A tryptophan on a helix of bacterial shikimate kinase, an enzyme of aromatic amino acid biosynthesis, marked the site addressed by a 64-residue minibinder. Nothing was tested at the bench, and all structures and effects on binding were computed.

Target sequence: MMRNIIIVGLKGTNKAEIGKYLANSLKMQFIDTEEMMEKASGLDLSELLKKIGEKQFRSLENSTIEKISDLSGAVIVAGGGCILNRKNREILKKNGWIVNLVTSKIEIEENKFKEETSRLLNQWNQVFQSAKGILNLKTPSFQAADTIIEVTDFSVEEIAQKIIKNYRRGGINLD

Starting binder sequence: MRELLREFRRLLRRATRLVAKLIAIQRSGGKGYPAGRAAFDRYLAEFIDTAEQIGEVPYRISLQ

This is the structural model for those sequences.
């Protein structure tokens, strides 16, 4: 009956705090899928990724999302890129409304791979821009979320209230 | 990390090749024919799948 509210975002968006505030305000269950993965493995996500590798990490992420696929009326916080995976996105959208939190303050940790990482991200942006017109002709954008909210310089409460307002307005037609 | 960046590079090469194929079909008017439209749709689906995999990489890098 009541759809889930799915909160995704990268580090720096305060997604967990926003999700907890939202769940408390709406009297909804709070679920954090990254925390579920950590509890299931006994490792933090960074240690987990190092131990099992990228492929198995994505598989675990998918199975974690499948475990919550039948929930309704919950606030679910998920990893920043998880909705870009089609399988994860389809599961979450079936019973949920997806909010993507974005920030203009992107932080890449200083390490020996920072320069190559930045170069590859720039190359990806260039490839995507060259395809943009083609995508508009045939396919909906890669917009993975139902709503995108910029969180830069706003408090947790301000963002949560924006989400509540949009949820109650039926920006999600709940018929 | 090193393996993740190798995968990122591989995905970028594939995405670049797919975009080139999509542009070629579009510029030739190939979408106006059944075979050309089918090829375009196939390459577009492959590009979208590749793009989704690339989109996961920055998140995975942030966990390193």
């Amino acid at each position: 009956m009541m759809r889930n509210i799915i909160i995704v975002g990268l580090k720096g968006t305060n997604k967990a705090e926003i999700g907890k505030y939202l769940a408390n305000s709406l009297k909804m269950q709070f679920i954090d899928t990254e925390e579920m993965m950590e509890k299931a493995s006994g490792l933090d996500l960074s240690e987990l990724l190092k131990k099992i590798g990228e492929k198995q990490f994505r598989s675990l992420e998918n199975s974690t999302i499948e475990k919550i696929s039948d929930l309704s009326g919950a606030v679910i916080v998920a990893g920043g890129g998880c909705i870009l995976n089609r399988k994860n996105r389809e599961i979450l959208k079936k019973n949920g409304w997806i909010v993507n939190l974005v920030t203009s303050k992107i932080e890449i940790e200083e390490n020996k791979f920072k320069e190559e990482t930045s170069r590859l991200l720039n190359q990806w942006n260039q490839v995507f821009q060259s395809a943009k017109g083609i995508l508009n002709l045939k396919t909906p954008s890669f917009q993975a979320a139902d709503t995108i909210i910029e969180v830069t310089d706003f408090s947790v409460e301000e963002i949560a209230q924006k989400i509540i307002k949009n949820y109650r307005r039926g920006g999600i037609n709940l018929d | 990390m090193r393996e993740l960046l190798r995968e990122f590079r591989r995905l970028l090469r594939r995405a670049t090749r797919l975009v080139a194929k999509l542009i070629a079909i579009q510029r030739s008017g190939g979408k106006g024919y059944p075979a050309g439209r089918a090829a375009f749709d196939r390459y577009l689906a492959e590009f979208i799948d590749t793009a989704e995999q690339i989109g996961e990489v920055p998140y995975r890098i942030s966990l390193q």

In the starting complex, this tryptophan, target W124, was surrounded by F8 and L12 from the binder's first helix and by F47, A51 and I54 from its second. Each round introduced one or more substitutions into the best binder so far, termed the parent sequence.

In round 1, the binder underwent P58I, and its complex with the target was predicted to form more readily. The proline, in the second helix, had only grazed target L121, whereas isoleucine packed against it, although binder I61 lost its contact with target T117. Better nonpolar packing and the removal of a helix-disrupting proline were both plausible causes. P58I was carried forward.

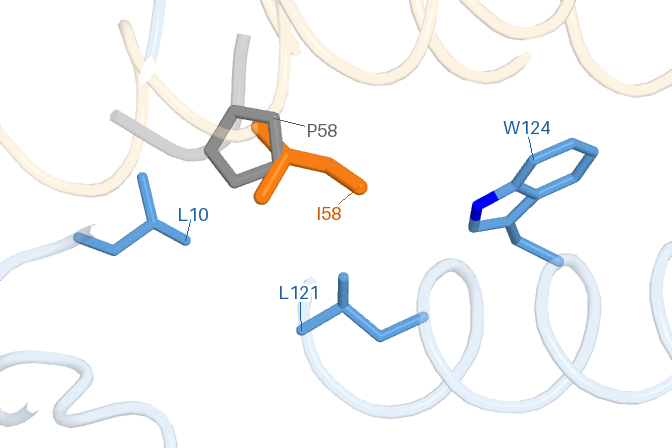
P58I is shown with target L10, L121 and W124, with the old side chain in gray, the new one in orange and target residues in blue. The close-ups each come from a single predicted structure, whose polar contacts are dashed; the discussion ignores those that don't recur across predictions.

Round 2 tested E52R, which was annotated as neutral for predicted affinity. The glutamate, in the second helix, had rested against target L84, and arginine scarcely reached that residue. The reversed charge found no new partner, and the parent sequence was retained.

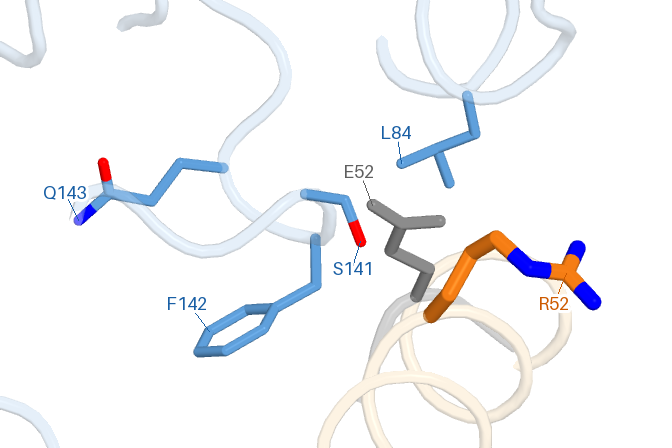
E52R is shown with target L84, S141, F142 and Q143.

For Q26E in round 3, the model indicated essentially unaltered binding. Glutamine and glutamate both made only marginal contact with target I134 from the end of the first helix, suggesting a peripheral position. Binder V19 gained packing against target A131, but the substitution was not kept.

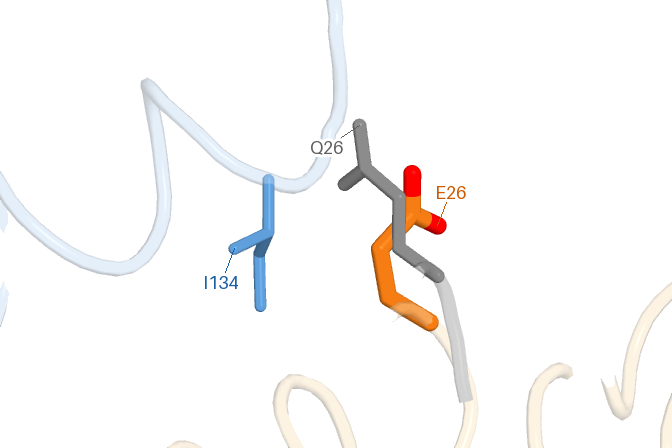
Q26E is shown beside target I134.

With V19L in round 4, the complex was expected to form about as readily as before. Valine had brushed target V127, S130 and A131 from the first helix. The longer leucine packed against V127 and A131, and binder F47 also reached target V127. This added contact brought no evident benefit, so the parent sequence stood.

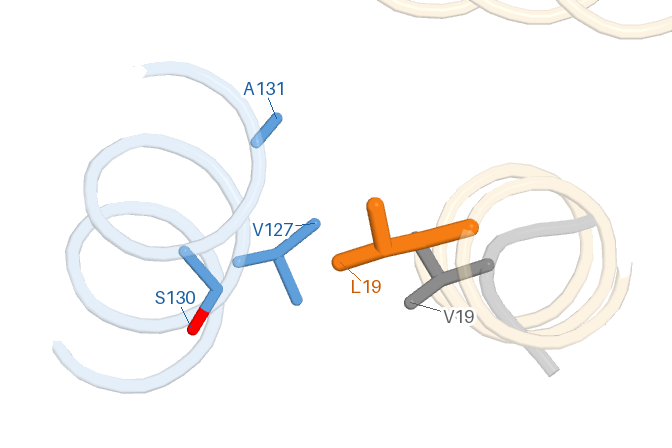
V19L is shown with target V127, S130 and A131.

Round 5 combined I23F and Y59F, and the computed annotation was affinity-neutral. Binder F23 kept the isoleucine's contact with target I134 and added S130. In the second helix, binder Y59 had lain against target L10, R58 and the glycine run G79 to G81, with a hydrogen bond to E34. Phenylalanine, lacking the hydroxyl, lost that bond and met target F57, R58 and G81. A gain and a loss may have cancelled, and neither substitution was retained.

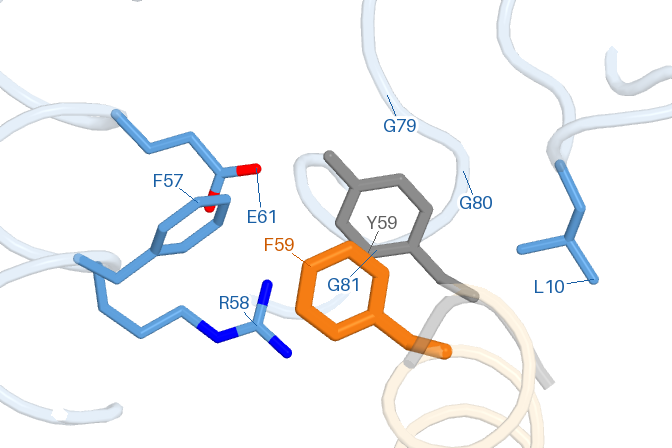
Y59F is shown with target L10, F57, R58 and G79 to G81.

The model returned little change in binding for F47L in round 6. The phenylalanine had contacted target W124 and A131, whereas leucine lay against F142. Binder I23 and Q26 gained contacts with target L135, and binder R60 no longer sat near the like-charged target R58, which may have offset the loss of the ring. The parent sequence was unchanged.

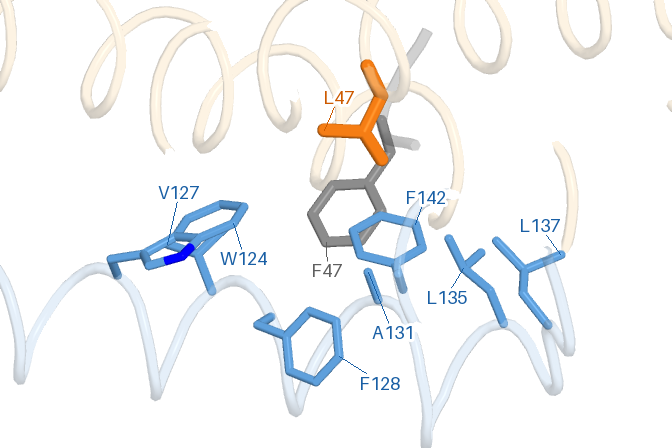
F47L is shown with target W124, A131, L135 and F142.

When the binder received L5Y, F8L, Q26W and E56G in round 7, the complex was predicted to form less readily. Binder Y5 added hydrogen bonds to target T117 and the F113 backbone, and binder W26 packed against target I134 and L137. However, binder L8 kept only target L120, giving up L121 and W124. Glycine at binder position 56 removed a salt bridge to target R58, along with a like-charge approach to E54. Lost aromatic packing and a more flexible second helix may have outweighed the gains, although no single cause was isolated. The set was discarded.

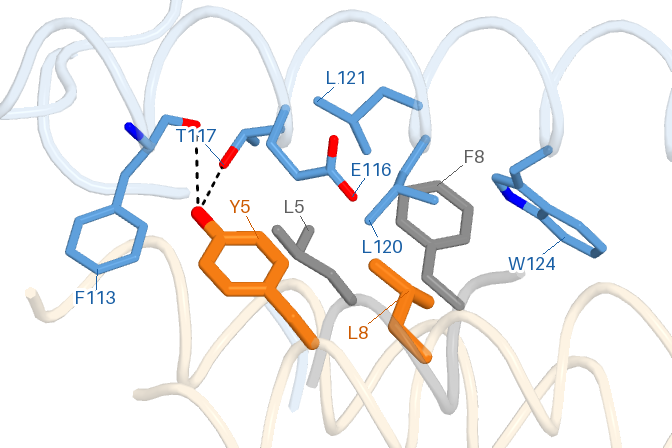
L5Y and F8L are shown with target F113, T117, L120, L121 and W124.

Round 8 introduced I23A, G30A, F40W and G55A, together annotated as neutral for modelled affinity. Binder A23 still contacted target I134, and binder loop position 30 had no consistent partner before or after. In the second helix, W40 added target I134 to the phenylalanine's contact with L135, and binder A55 settled against target L84. These positions appeared tolerant of size changes, and the parent sequence stood.

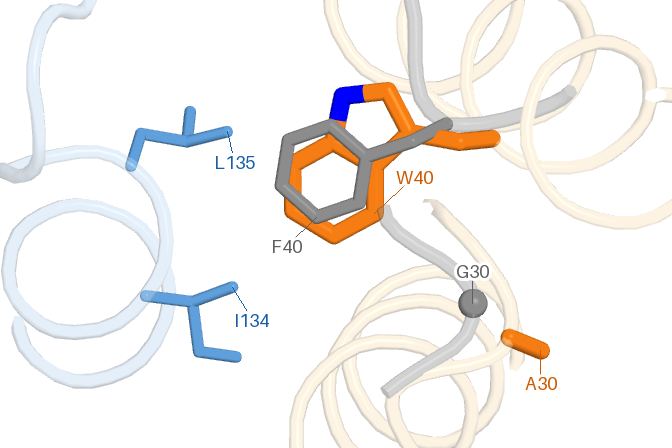
F40W and G30A are shown with target I134 and L135.

For F8Y, L12Y, F47V and Q64I in round 9, the model reported severely impaired binding. Binder F8, L12 and F47 had all packed around target W124, while the terminal binder Q64 had lightly touched target S46 and L49. The variant could not be placed reliably on the target, so its contacts could not be interpreted. Disruption of the nonpolar cluster around the tryptophan was a possible explanation. None of the substitutions was kept.

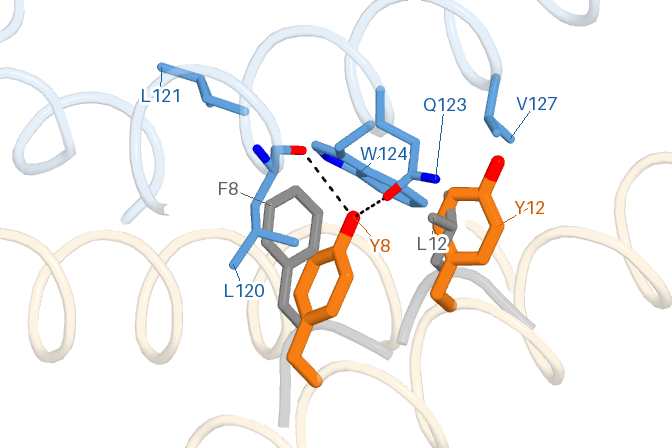
F8Y and L12Y are shown with target L120, L121, Q123, W124 and V127.

After F8W and S62D in round 10, the complex was expected to form more readily. Binder W8 retained target L120 and L121 and exchanged W124 for I106 and T117. Binder S62 had only skimmed target L10 and K11, whereas aspartate packed against both and formed backbone-mediated hydrogen bonds with K11. Among other shifts, binder E56 gained target L84 and binder I58 lost target L121. The broader ring, the new hydrogen bonds or both could have produced the improvement, and both substitutions entered the parent sequence.

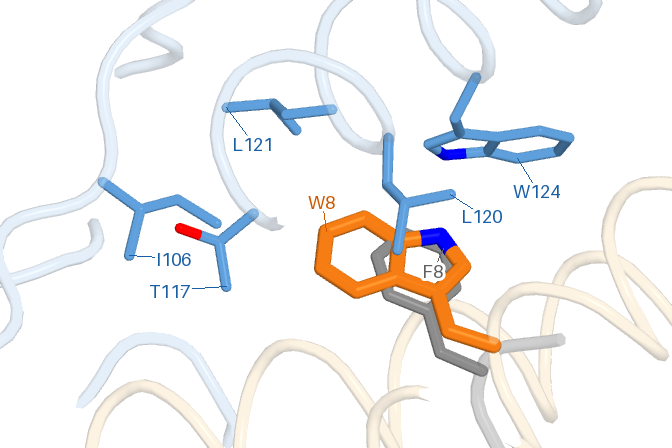
F8W is shown with target I106, T117, L120, L121 and W124.

The predicted annotation for R2H and R60K in round 11 was affinity-neutral. Binder H2 preserved packing against target F113, and binder K60 preserved the salt bridge to target E54. The arginines' like-charge approaches to target K112 and R58 disappeared, but so did the salt bridge between binder E56 and target R58. The electrostatic changes may have roughly balanced, and the pair was not adopted.

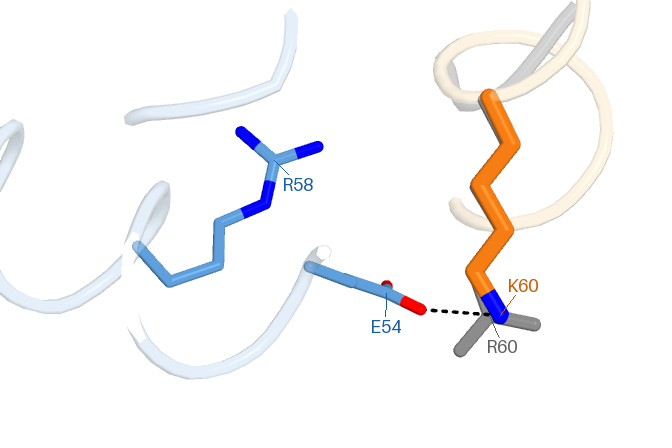
R60K is shown with target E54 and R58.

Round 12 brought V19H, I23R, Q26H and E56R, for which the model indicated improved binding. Binder H19 added target V127 to the valine's contacts with S130 and A131. Binder R23 and H26 packed against target I134, which their predecessors had only grazed in the parent sequence. Binder R56 lost the glutamate's salt bridge to target R58 and most of its contact with L84, but also escaped the like charge of target E54. Closer first-helix packing or reduced repulsion may have contributed, and all four were carried forward.

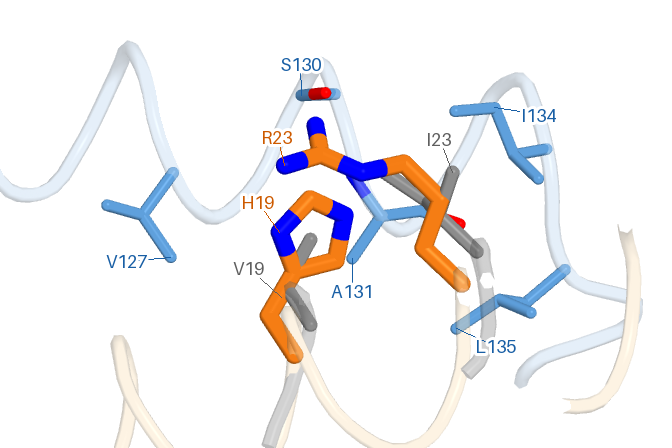
V19H and I23R are shown with target V127, S130, A131, I134 and L135.

With E52N and Y59F in round 13, the modelled complex formed more readily. Binder E52 had scarcely touched target L84, whereas asparagine packed against target P140 and S141 and hydrogen-bonded to the backbone of S141 and F142. A short amide is well suited to the exposed backbone of such a loop. Binder F59 kept the tyrosine's contacts with target L10, G80, G81 and L84 and added F142, while binder I48 gained target P140. Because Y59F had been part of a neutral pair in round 5, N52 seemed the likelier contributor, though the backgrounds differed. Both substitutions were retained.

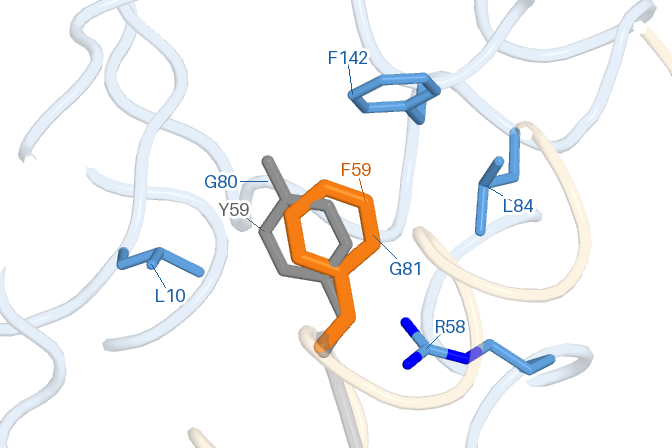
Y59F is shown with target L10, G80, G81, L84 and F142.

F59V and I61L, tested in round 14, were annotated as strongly reducing predicted affinity. Of the phenylalanine's partners, binder V59 kept only target G81, while binder position 61 remained in marginal contact with target I108. Binder I48, A51 and N52 all lost target P140. Valine was probably too small to fill the space left by the ring, although I61L could not be excluded as a cause. The pair was rejected.

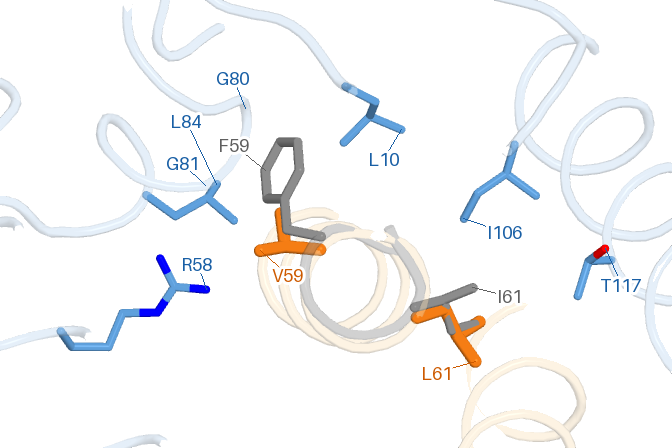
F59V and I61L are shown with target L10, G80, G81, L84 and I106.

For N52A and Q64T in round 15, the model gave greatly impaired binding. Binder A52 lost the asparagine's packing and hydrogen bonds at the target loop and merely brushed L84. Binder I48 and A51 also lost target P140, and binder L44 lost target L135. Binder position 64 made only glancing contacts with either side chain, so removal of the asparagine was the more probable cause. The parent sequence was kept.

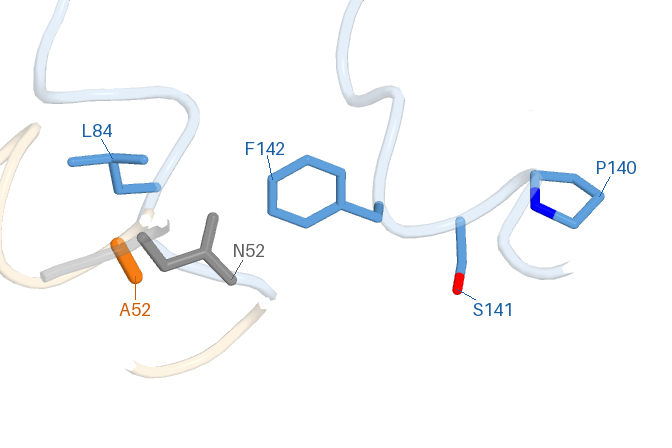
N52A is shown with target L84, P140, S141 and F142.

When the binder underwent R56Y in round 16, the complex was predicted to form far less readily. In this parent sequence, binder R56 formed a salt bridge with target E54 and packed against L84. Tyrosine kept L84 and reached target R58 but could not supply the charge, and binder I48, A51 and N52 again lost target P140. The substitution appeared both to break an ion pair and to unseat the neighboring stretch of helix, and it was discarded.

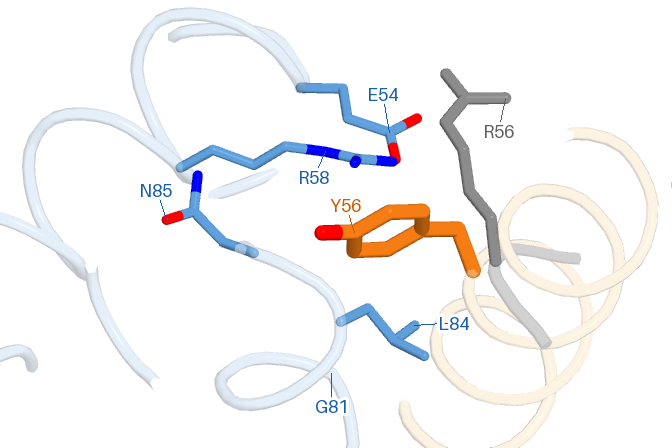
R56Y is shown with target E54, R58, G81, L84 and N85.

The best design overall came from round 13 and carried F8W, H19 from V19H, R23 from I23R, and Q26H, E52N, E56R, P58I, Y59F and S62D. It was predicted to bind far better than the starting design, with a confidently modelled interface.

Final binder sequence: MRELLREWRRLLRRATRLHAKLRAIHRSGGKGYPAGRAAFDRYLAEFIDTANQIGRVIFRIDLQ

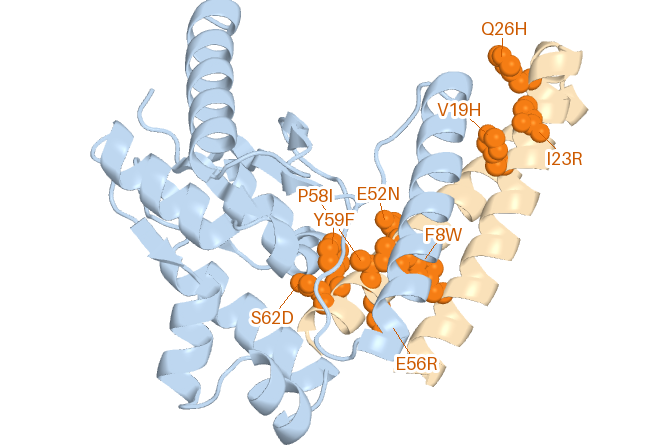
The final complex is shown with the target in pale blue, the binder in pale orange and the side chains that differ from the start as orange spheres.

Overall, the predictions favored nonpolar binder residues L12, F47, A51 and I54 around target W124, with a large aromatic at position 8 against target L120 and L121. Along the second helix, they favored isoleucine over proline at 58, an aromatic ring at 59 beside target G80 and G81, and asparagine at 52 to bond with the backbone of target S141 and F142. Positive side chains at binder positions 56 and 60 suited target E54, and aspartate at 62 suited target K11, although several of these preferences were inferred from combined substitutions. Binder positions 19, 23 and 26 accepted varied side chains, and extra hydrophobic bulk there offered no evident gain. The predictions argued against shrinking position 8 or 59, removing the amide at 52, placing tyrosine at 56, or remodelling several neighbors of target W124 at once.